# Substitutions in a minibinder against the viral A-type inclusion protein from Mucilaginibacter

The target was the viral A-type inclusion protein from Mucilaginibacter, possibly a single domain of it.

Target sequence: MKKISIVLLTAFILSGCGDKRAEQKAILGDVLKIHEKVMSDDEQLTKNKMQLDTIIKENKLSKLDSAKLLSAKLVAADSLMDKWMHDFEPDQTKKSTEDAVVYMKAQKKQIMAIDSELNAAVKESNQYLIKVKSK

Starting binder sequence: EEYKLIRIIQYIIVRIIRRLRRKRFLRRIIRLIQNNNQNSQNQQQQQQIMQLFEQIDQEQQDQAQFFDLL

Backbone model:
Amino acid sequence: MKKISIVLLTAFILSGCGDKRAEQKAILGDVLKIHEKVMSDDEQLTKNKMQLDTIIKENKLSKLDSAKLLSAKLVAADSLMDKWMHDFEPDQTKKSTEDAVVYMKAQKKQIMAIDSELNAAVKESNQYLIKVKSK
Amino acid sequence: EEYKLIRIIQYIIVRIIRRLRRKRFLRRIIRLIQNNNQNSQNQQQQQQIMQLFEQIDQEQQDQAQFFDLL
């Protein structure tokens, strides 16, 4: 009896194309929220990079290699976001609804990873800049 | 002192470019939603994106108005 119920449930899921369209749209909403969070953090990224570049150019501190490394981390995270925004294709009408959901889930996973990398770079550069200012 | 001014100008330019990139991304998504002409869930997403455009435009207008006053 449970095995028959499992088979009926599976067949019901396979015939539910409308559910996959709703799932695709929900994932797009999640992607938009994460995109806006990344854009909010990107302002602090810009401020931190400007301060690091000033430190590097003035060459007054013995830990210049840390400032260069953190500046490169900020650039790398920002470049990943720019590339993601360029490559992201919101129009998935040429794919099946199942394939469109797979694509959108992958894109959500990618932007979540970019958000994490950008947050880490901002946090590390914040900590460095606080220590440098405290003398 | 000249380097400080140059960095302030660079910061302003980067902020402008960032805002344009954000609007461009959102514009692509809202065009897709409008073209599909679908159910109430599309209308909610469209309203959310339109609110973001208004927020971005208000921020840009406030900055330009402030510079005009100085």

None of these binders was made or assayed, so every structure and effect on binding is a computed prediction.

## Y11H/I29F

The Y11H/I29F mutant ranked worse than the starting design and was discarded. In the binder's first helix, Y11 had rested on target T46, K47 and M50, and I29 on target L28, L32 and P90. The mutant could not be placed reliably on the target. Histidine offers less nonpolar surface than tyrosine, and phenylalanine needs more room than isoleucine, so either could have disturbed the fit.

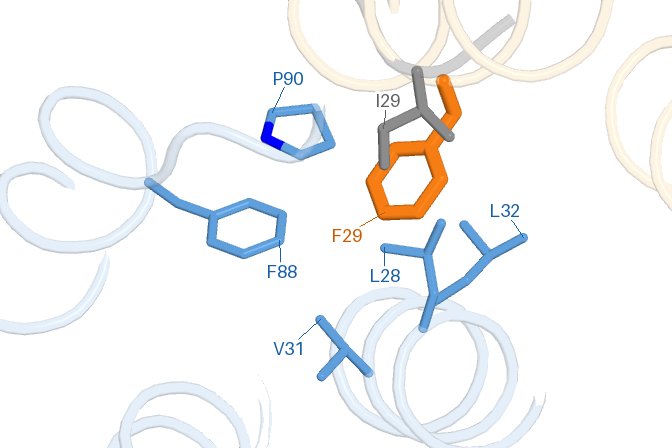
The I29F site with target L28, L32, F88 and P90, showing the old side chain in gray, the new one in orange and target residues in blue. Only one of the repeated predictions is pictured each time, with dashes for its possible hydrogen bonds; the discussion ignores those that don't recur across predictions.

## L32R/Q41L

Predicted affinity decreased with L32R/Q41L, and the starting design was retained. Binder L32, in the first helix, had packed against target P90 and D91, while Q41, in the second, had only grazed target K25. No dependable binding geometry emerged. Arginine might seem a natural partner for the aspartate, but its long, charged side chain may suit the proline surface poorly. Its effect was not separated from that of Q41L.

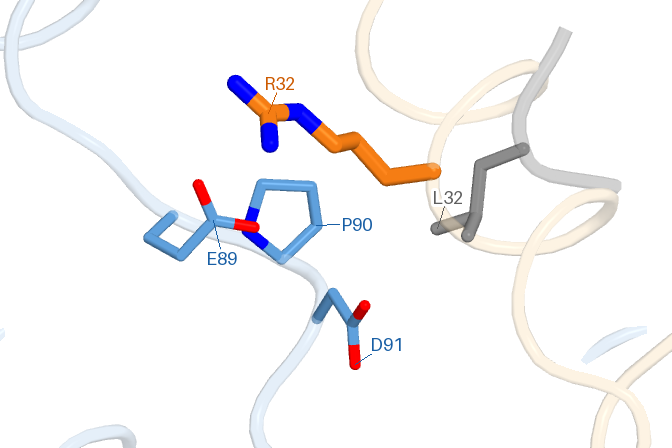
L32R beside target E89, P90 and D91.

## Y3W/F25M/L26V

Y3W/F25M/L26V ranked far worse, and all three first-helix substitutions were dropped. Binder Y3 had lain against target K57, and L26 had brushed target L32 and E36. Binder F25 had been more deeply engaged, packing on target H35, W84, M85 and F88. The mutant's placement was uncertain, but replacing a rigid ring with flexible methionine in this largely aromatic pocket was a plausible cause.

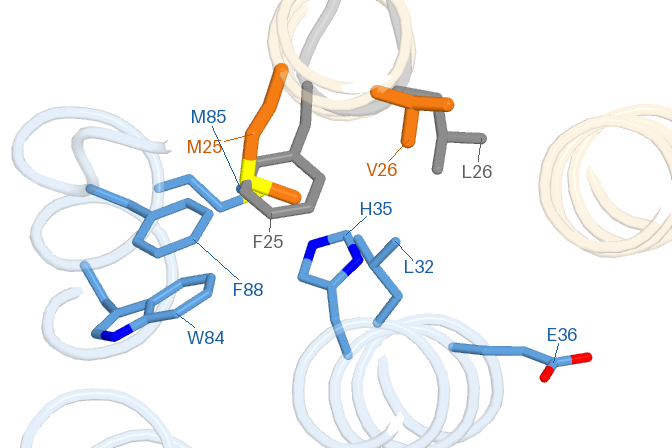
F25M and L26V with target L32, H35, E36, W84, M85 and F88.

## D68A

D68A left predicted affinity essentially unchanged and was not kept. Near the end of the binder's second helix, neither aspartate nor alanine made lasting contact with the target, which probably explains why removing the charge mattered so little.

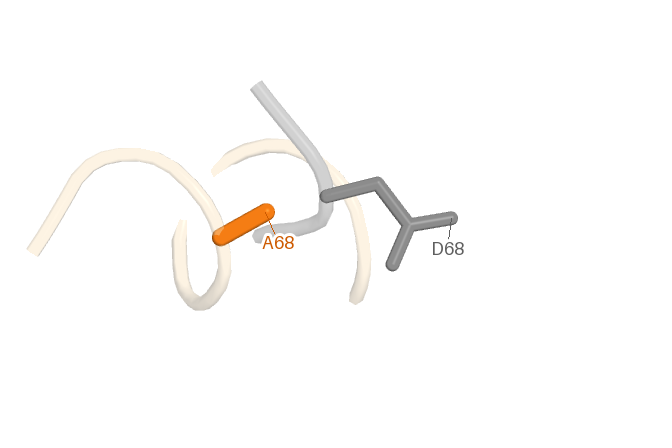
D68A, with the old binder superimposed on the new pose and no target residue near enough to draw.

## Q45N

The Q45N mutant ranked level with the starting design, which stayed in place. Binder Q45, in the second helix, had skimmed target K25, L28 and G29. The shorter asparagine hydrogen-bonded to the backbone of target K25 and packed on target L32, while binder Q41 gained contact with target A26. However, binder N42 lost its hydrogen bond to target K25, so gains and losses may have cancelled.

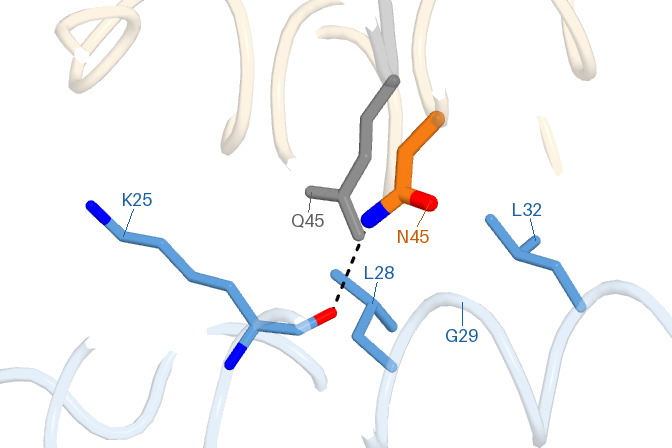
Q45N among target K25, L28, G29 and L32.

## Y3E/R7Y/R22S

Y3E/R7Y/R22S made no appreciable difference to the ranking and was set aside. Along the first helix, binder position 3 lost contact with target K57, and position 7 exchanged a hydrogen bond to target T54 for packing on target M50. Serine at binder position 22 gave up arginine's salt bridge to target E36, but hydrogen-bonded to target H35 and still touched target M39.

Elsewhere, binder R15 paired with target D42, and binder L26 and I29 gained packing on target H35 and F88, respectively. The lost interactions thus appeared replaceable.

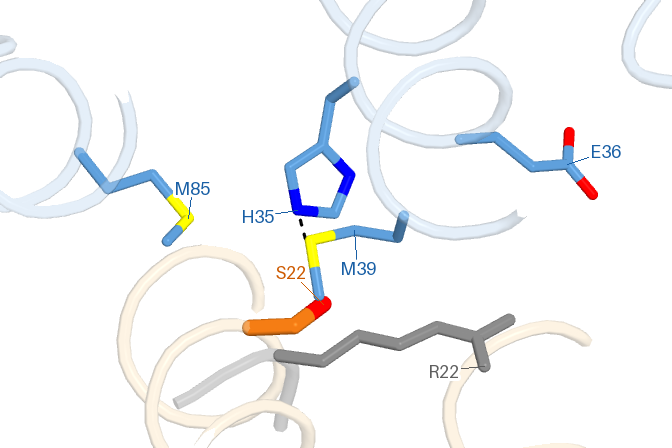
R22S with target H35, E36, M39 and M85.

## R18Y/F25Y/N42R

A large decrease in predicted affinity followed R18Y/F25Y/N42R, which was rejected. Binder R18 had packed on target D42, F25 had occupied the pocket by target W84, and N42 had hydrogen-bonded to target K25. The mutant yielded no trustworthy complex. It removed a positive charge beside an aspartate, added a hydroxyl at a mostly nonpolar pocket and put arginine near a lysine, any of which could have been costly.

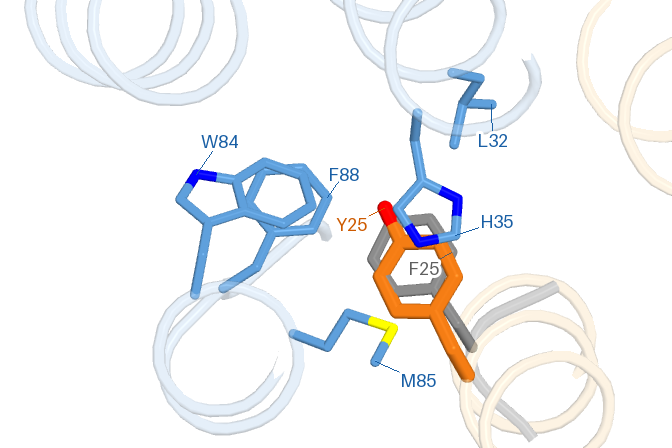
F25Y with target L32, H35, W84, M85 and F88.

## R15M/R18K

R15M/R18K ranked better and became the best design so far. In the middle of the first helix, binder R15 had scarcely reached target E43, whereas methionine packed on both target E43 and T46. Binder K18 kept the packing on target D42, formed salt bridges with target D42 and D78, and hydrogen-bonded to target T46.

Lysine's compact charged tip may have fitted the aspartates better than arginine's broad one, although methionine could equally have contributed. The gain came even though binder R21 lost packing on target D82 and binder E59 came near the like charge of target E43.

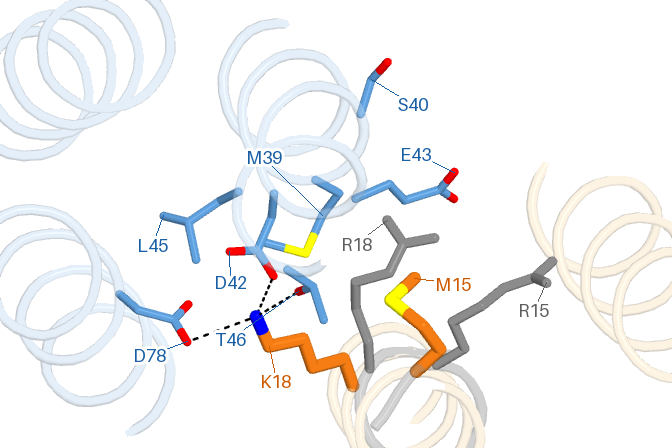
R15M and R18K with target M39, D42, E43, T46 and D78.

## L52V

With L52V, predicted affinity held steady, and the R15M/R18K design remained the parent. Binder L52, in the second helix, had packed on target E36, and the shorter valine made no consistent contact. That packing apparently contributed little.

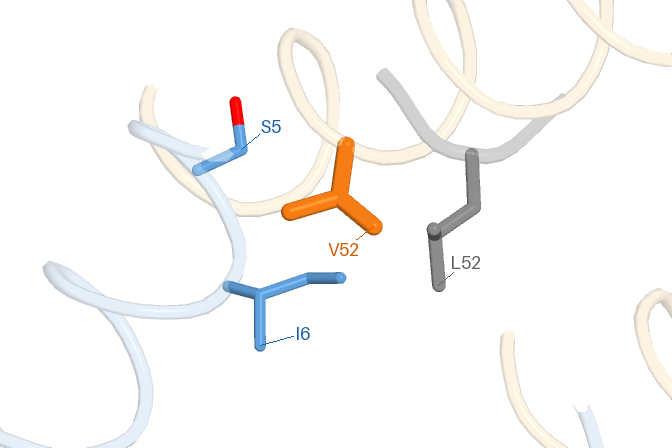
L52V near target S5 and I6, with the old binder overlaid on the new pose.

## Q45L/L52V

Predicted affinity increased with Q45L/L52V, and both second-helix substitutions were carried forward. Like the glutamine before it, binder L45 touched target K25 and G29 only lightly, but it also reached target L32. This time binder V52 packed on target E36. Binder Y11 gained a hydrogen bond to target E43, V14 gained packing on target M50, and E59 moved away from target E43. Binder R7 lost contact with target M50, and R28 its salt bridge to target E89.

Because L52V alone had been neutral, Q45L probably supplied the gain, alone or together with valine. Its light contacts explained little, though leucine's preference for helices may have helped.

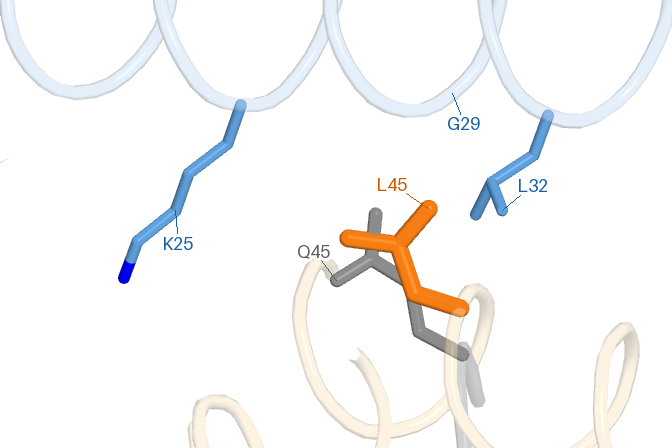
Q45L beside target K25, G29 and L32.

## Q48Y

The Q48Y mutant ranked better and replaced the best design so far. Binder Q48, in the second helix, had made only glancing contact with target G29, L32 and K33. Tyrosine packed on target L9 and L32, suggesting that its broad ring covered nonpolar surface that glutamine had left unused. As the only substitution, it could be credited with the improvement.

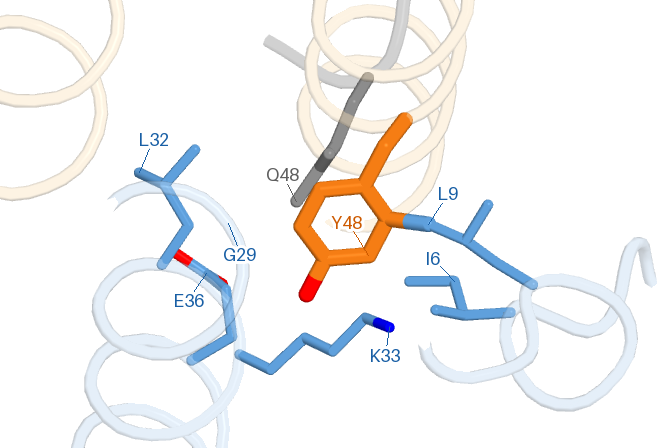
Q48Y with target L9, G29, L32, K33 and E36.

## I29V

I29V had a negligible effect on the ranking and was not adopted at this step. Valine preserved the packing of this first-helix position on target L32 and P90 and added target L28, while binder R28 gained contact with target P90. A smaller branched side chain seemed sufficient here.

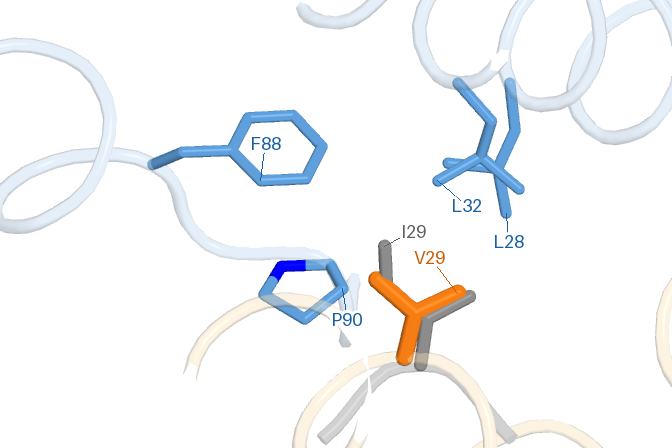
I29V among target L28, L32, F88 and P90.

## N36A/Y48F/I49T

Predicted affinity decreased sharply for N36A/Y48F/I49T, so the Q48Y design was retained. Binder position 36, in the loop, had no persistent target contact before or after. Binder F48 left target L9 and packed on target L32, K33 and E36, while T49 only brushed target L32, on which isoleucine had packed. Binder Y11 lost its hydrogen bond to target E43 and V14 its contact with target M50, although binder R7 and R28 gained some packing.

Weaker nonpolar cover of target L32 was one possible cause. Loss of the tyrosine hydroxyl or an altered loop could not be excluded.

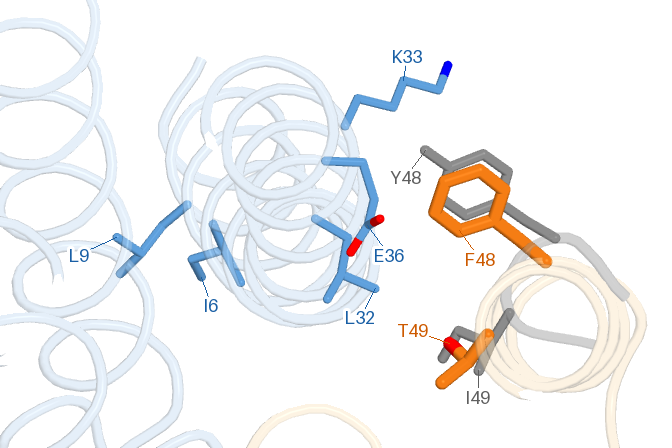
Y48F and I49T with target L9, L32, K33 and E36.

## K18I/R21V/F25D

The K18I/R21V/F25D mutant ranked far worse and was abandoned. Its position on the target could not be established with confidence. The substitutions removed the first-helix charges that had paired binder K18 with target D42 and D78, and binder R21 with target D82. They also replaced the ring of binder F25 with a carboxylate, which would be expensive to bury against target W84, M85 and F88. Each was a plausible contributor.

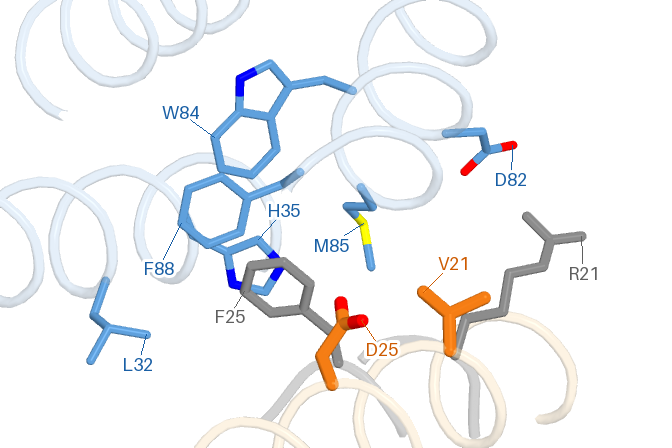
R21V and F25D with target H35, D82, W84, M85 and F88, the mutant being superimposed on the earlier design's pose.

## R21K/V52L

R21K/V52L ranked about the same as the best design so far and was not taken further. Lysine at binder position 21 maintained the salt bridge to target D82, and leucine at 52 packed on target E36 as valine had. Binder K18 lost its hydrogen bond to target T46 without evident cost. Either positive side chain appeared adequate opposite target D82.

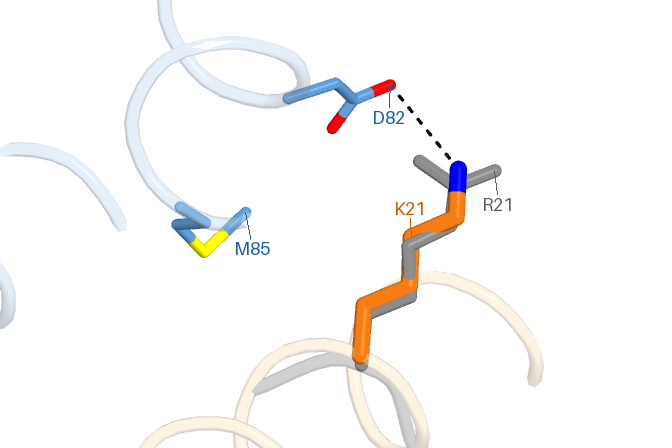
R21K next to target D82 and M85.

## L26Q/L32Y

L26Q/L32Y caused a steep decrease in predicted affinity, and neither first-helix substitution was kept. Binder Q26 hydrogen-bonded to and packed on target E36, which leucine had hardly touched. Binder Y32 retained packing on target P90 and D91 and added a hydrogen bond to the proline's backbone. Binder F25, I29 and L45 also gained packing.

Against this, binder Y11 and Q41 lost hydrogen bonds to target E43 and the target A22 backbone, respectively, and binder V14 left target M50. The contacts did not readily explain so large a decline, though the bulkier tyrosine may have shifted the binder.

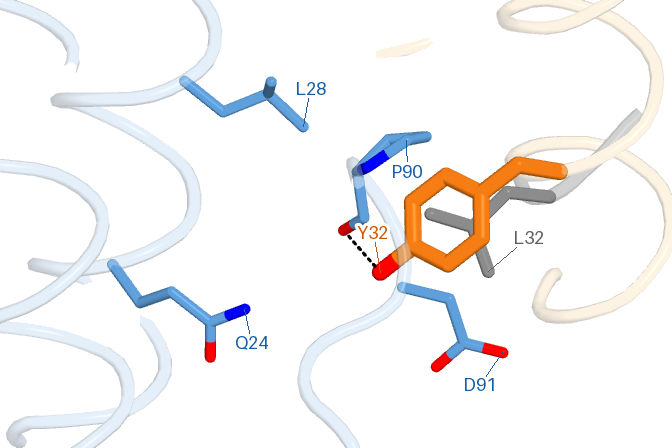
L32Y with target Q24, L28, P90 and D91.

## R22Y

On its own, R22Y ranked far worse and was discarded. Tyrosine at this first-helix position packed on target H35 and M39 but forfeited the salt bridge to target E36. Binder I49 and V52 lost their packing on target L32 and E36, and binder Y11 its hydrogen bond to target E43. Binder R19 gained a salt bridge to target E43, and F25 a contact with target L32.

The serine-containing mutant had lost the same salt bridge without penalty, so charge alone seemed an insufficient explanation. More likely, the rigid ring disturbed the seating of the second helix.

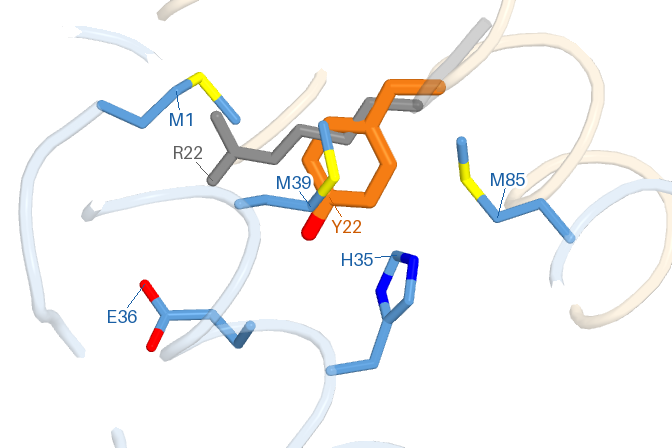
R22Y with target H35, E36 and M39.

## R22Q/I29V/L32T

The R22Q/I29V/L32T mutant ranked better, and all three first-helix substitutions were kept. Binder Q22 replaced the salt bridge to target E36 with a hydrogen bond and still packed on target M39. Binder V29 stayed against target L32 and P90, and T32 against target P90 and D91. Binder R19 gained a salt bridge to target E43 and a hydrogen bond to the target M39 backbone, and binder R28 packed on target P90.

Binder Y11 and K18 lost hydrogen bonds, and V14 left target M50. Similar Y11 and V14 losses had occurred in much poorer mutants, so they probably did not decide those outcomes. Since I29V alone had been neutral, R22Q, L32T or the combination presumably helped, perhaps by letting the helix settle on smaller side chains.

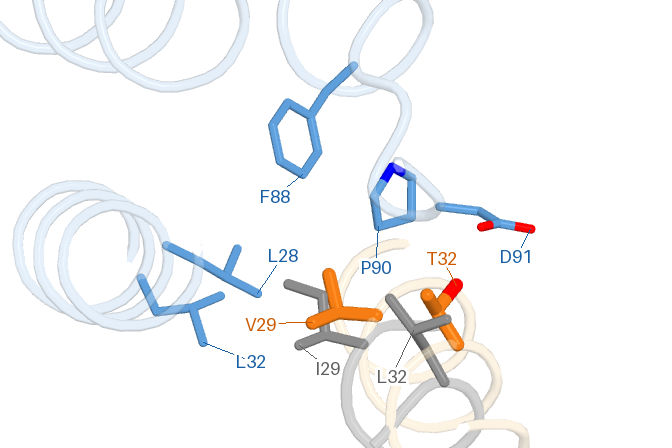
I29V and L32T with target L28, L32, F88, P90 and D91.

## R15M/R18K/R22Q/I29V/L32T/Q45L/Q48Y/L52V

The best design overall carried these eight substitutions. It ranked far better than the start, and its interface was predicted with confidence.

Final binder sequence: EEYKLIRIIQYIIVMIIKRLRQKRFLRRVIRTIQNNNQNSQNQQLQQYIMQVFEQIDQEQQDQAQFFDLL

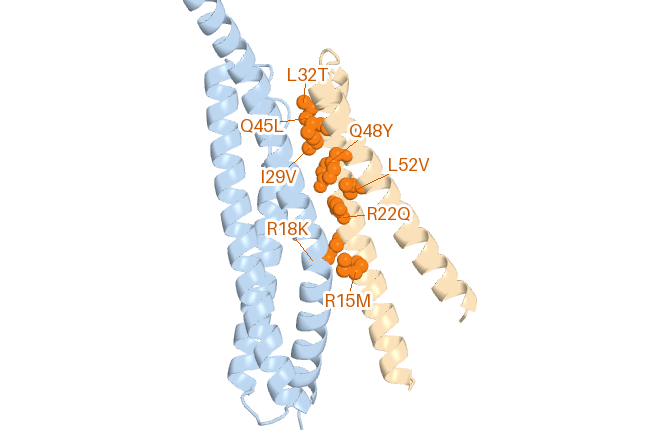
The complete final complex, with the target in pale blue, the binder in pale orange and side chains that differ from the start as orange spheres.

## What the predictions favored for this target

The binder's first helix carried most of the interface. The predictions favored keeping binder F25 against target H35, W84, M85 and F88, since every mutant replacing it ranked far worse, although each had other substitutions too. They also favored positive charge facing the target's aspartates: lysine at binder position 18 for D42 and D78, and arginine or lysine at 21 for D82. Binder Y11, V14 and M15 supplied packing around target T46, while R19 paired with target E43 and R28 hydrogen-bonded to the backbone of target M85 and F88.

Side chains of modest size were preferred at binder position 22, where polar glutamine met target E36, and beside target P90, with valine or isoleucine at 29 and threonine at 32. On the second helix, the predictions favored leucine at 45, tyrosine at 48 and isoleucine at 49 around target L32. In the final model, binder Y48 lay on target L32 and E36, so its earlier contact with target L9 was not a constant feature. Binder positions 3, 7, 52 and 68 appeared tolerant.

The clearest substitution to avoid was tyrosine at binder position 22. Phenylalanine at 29, arginine or tyrosine at 32, threonine at 49 and uncharged residues at 18 or 21 were also disfavored, though only as parts of combined mutants.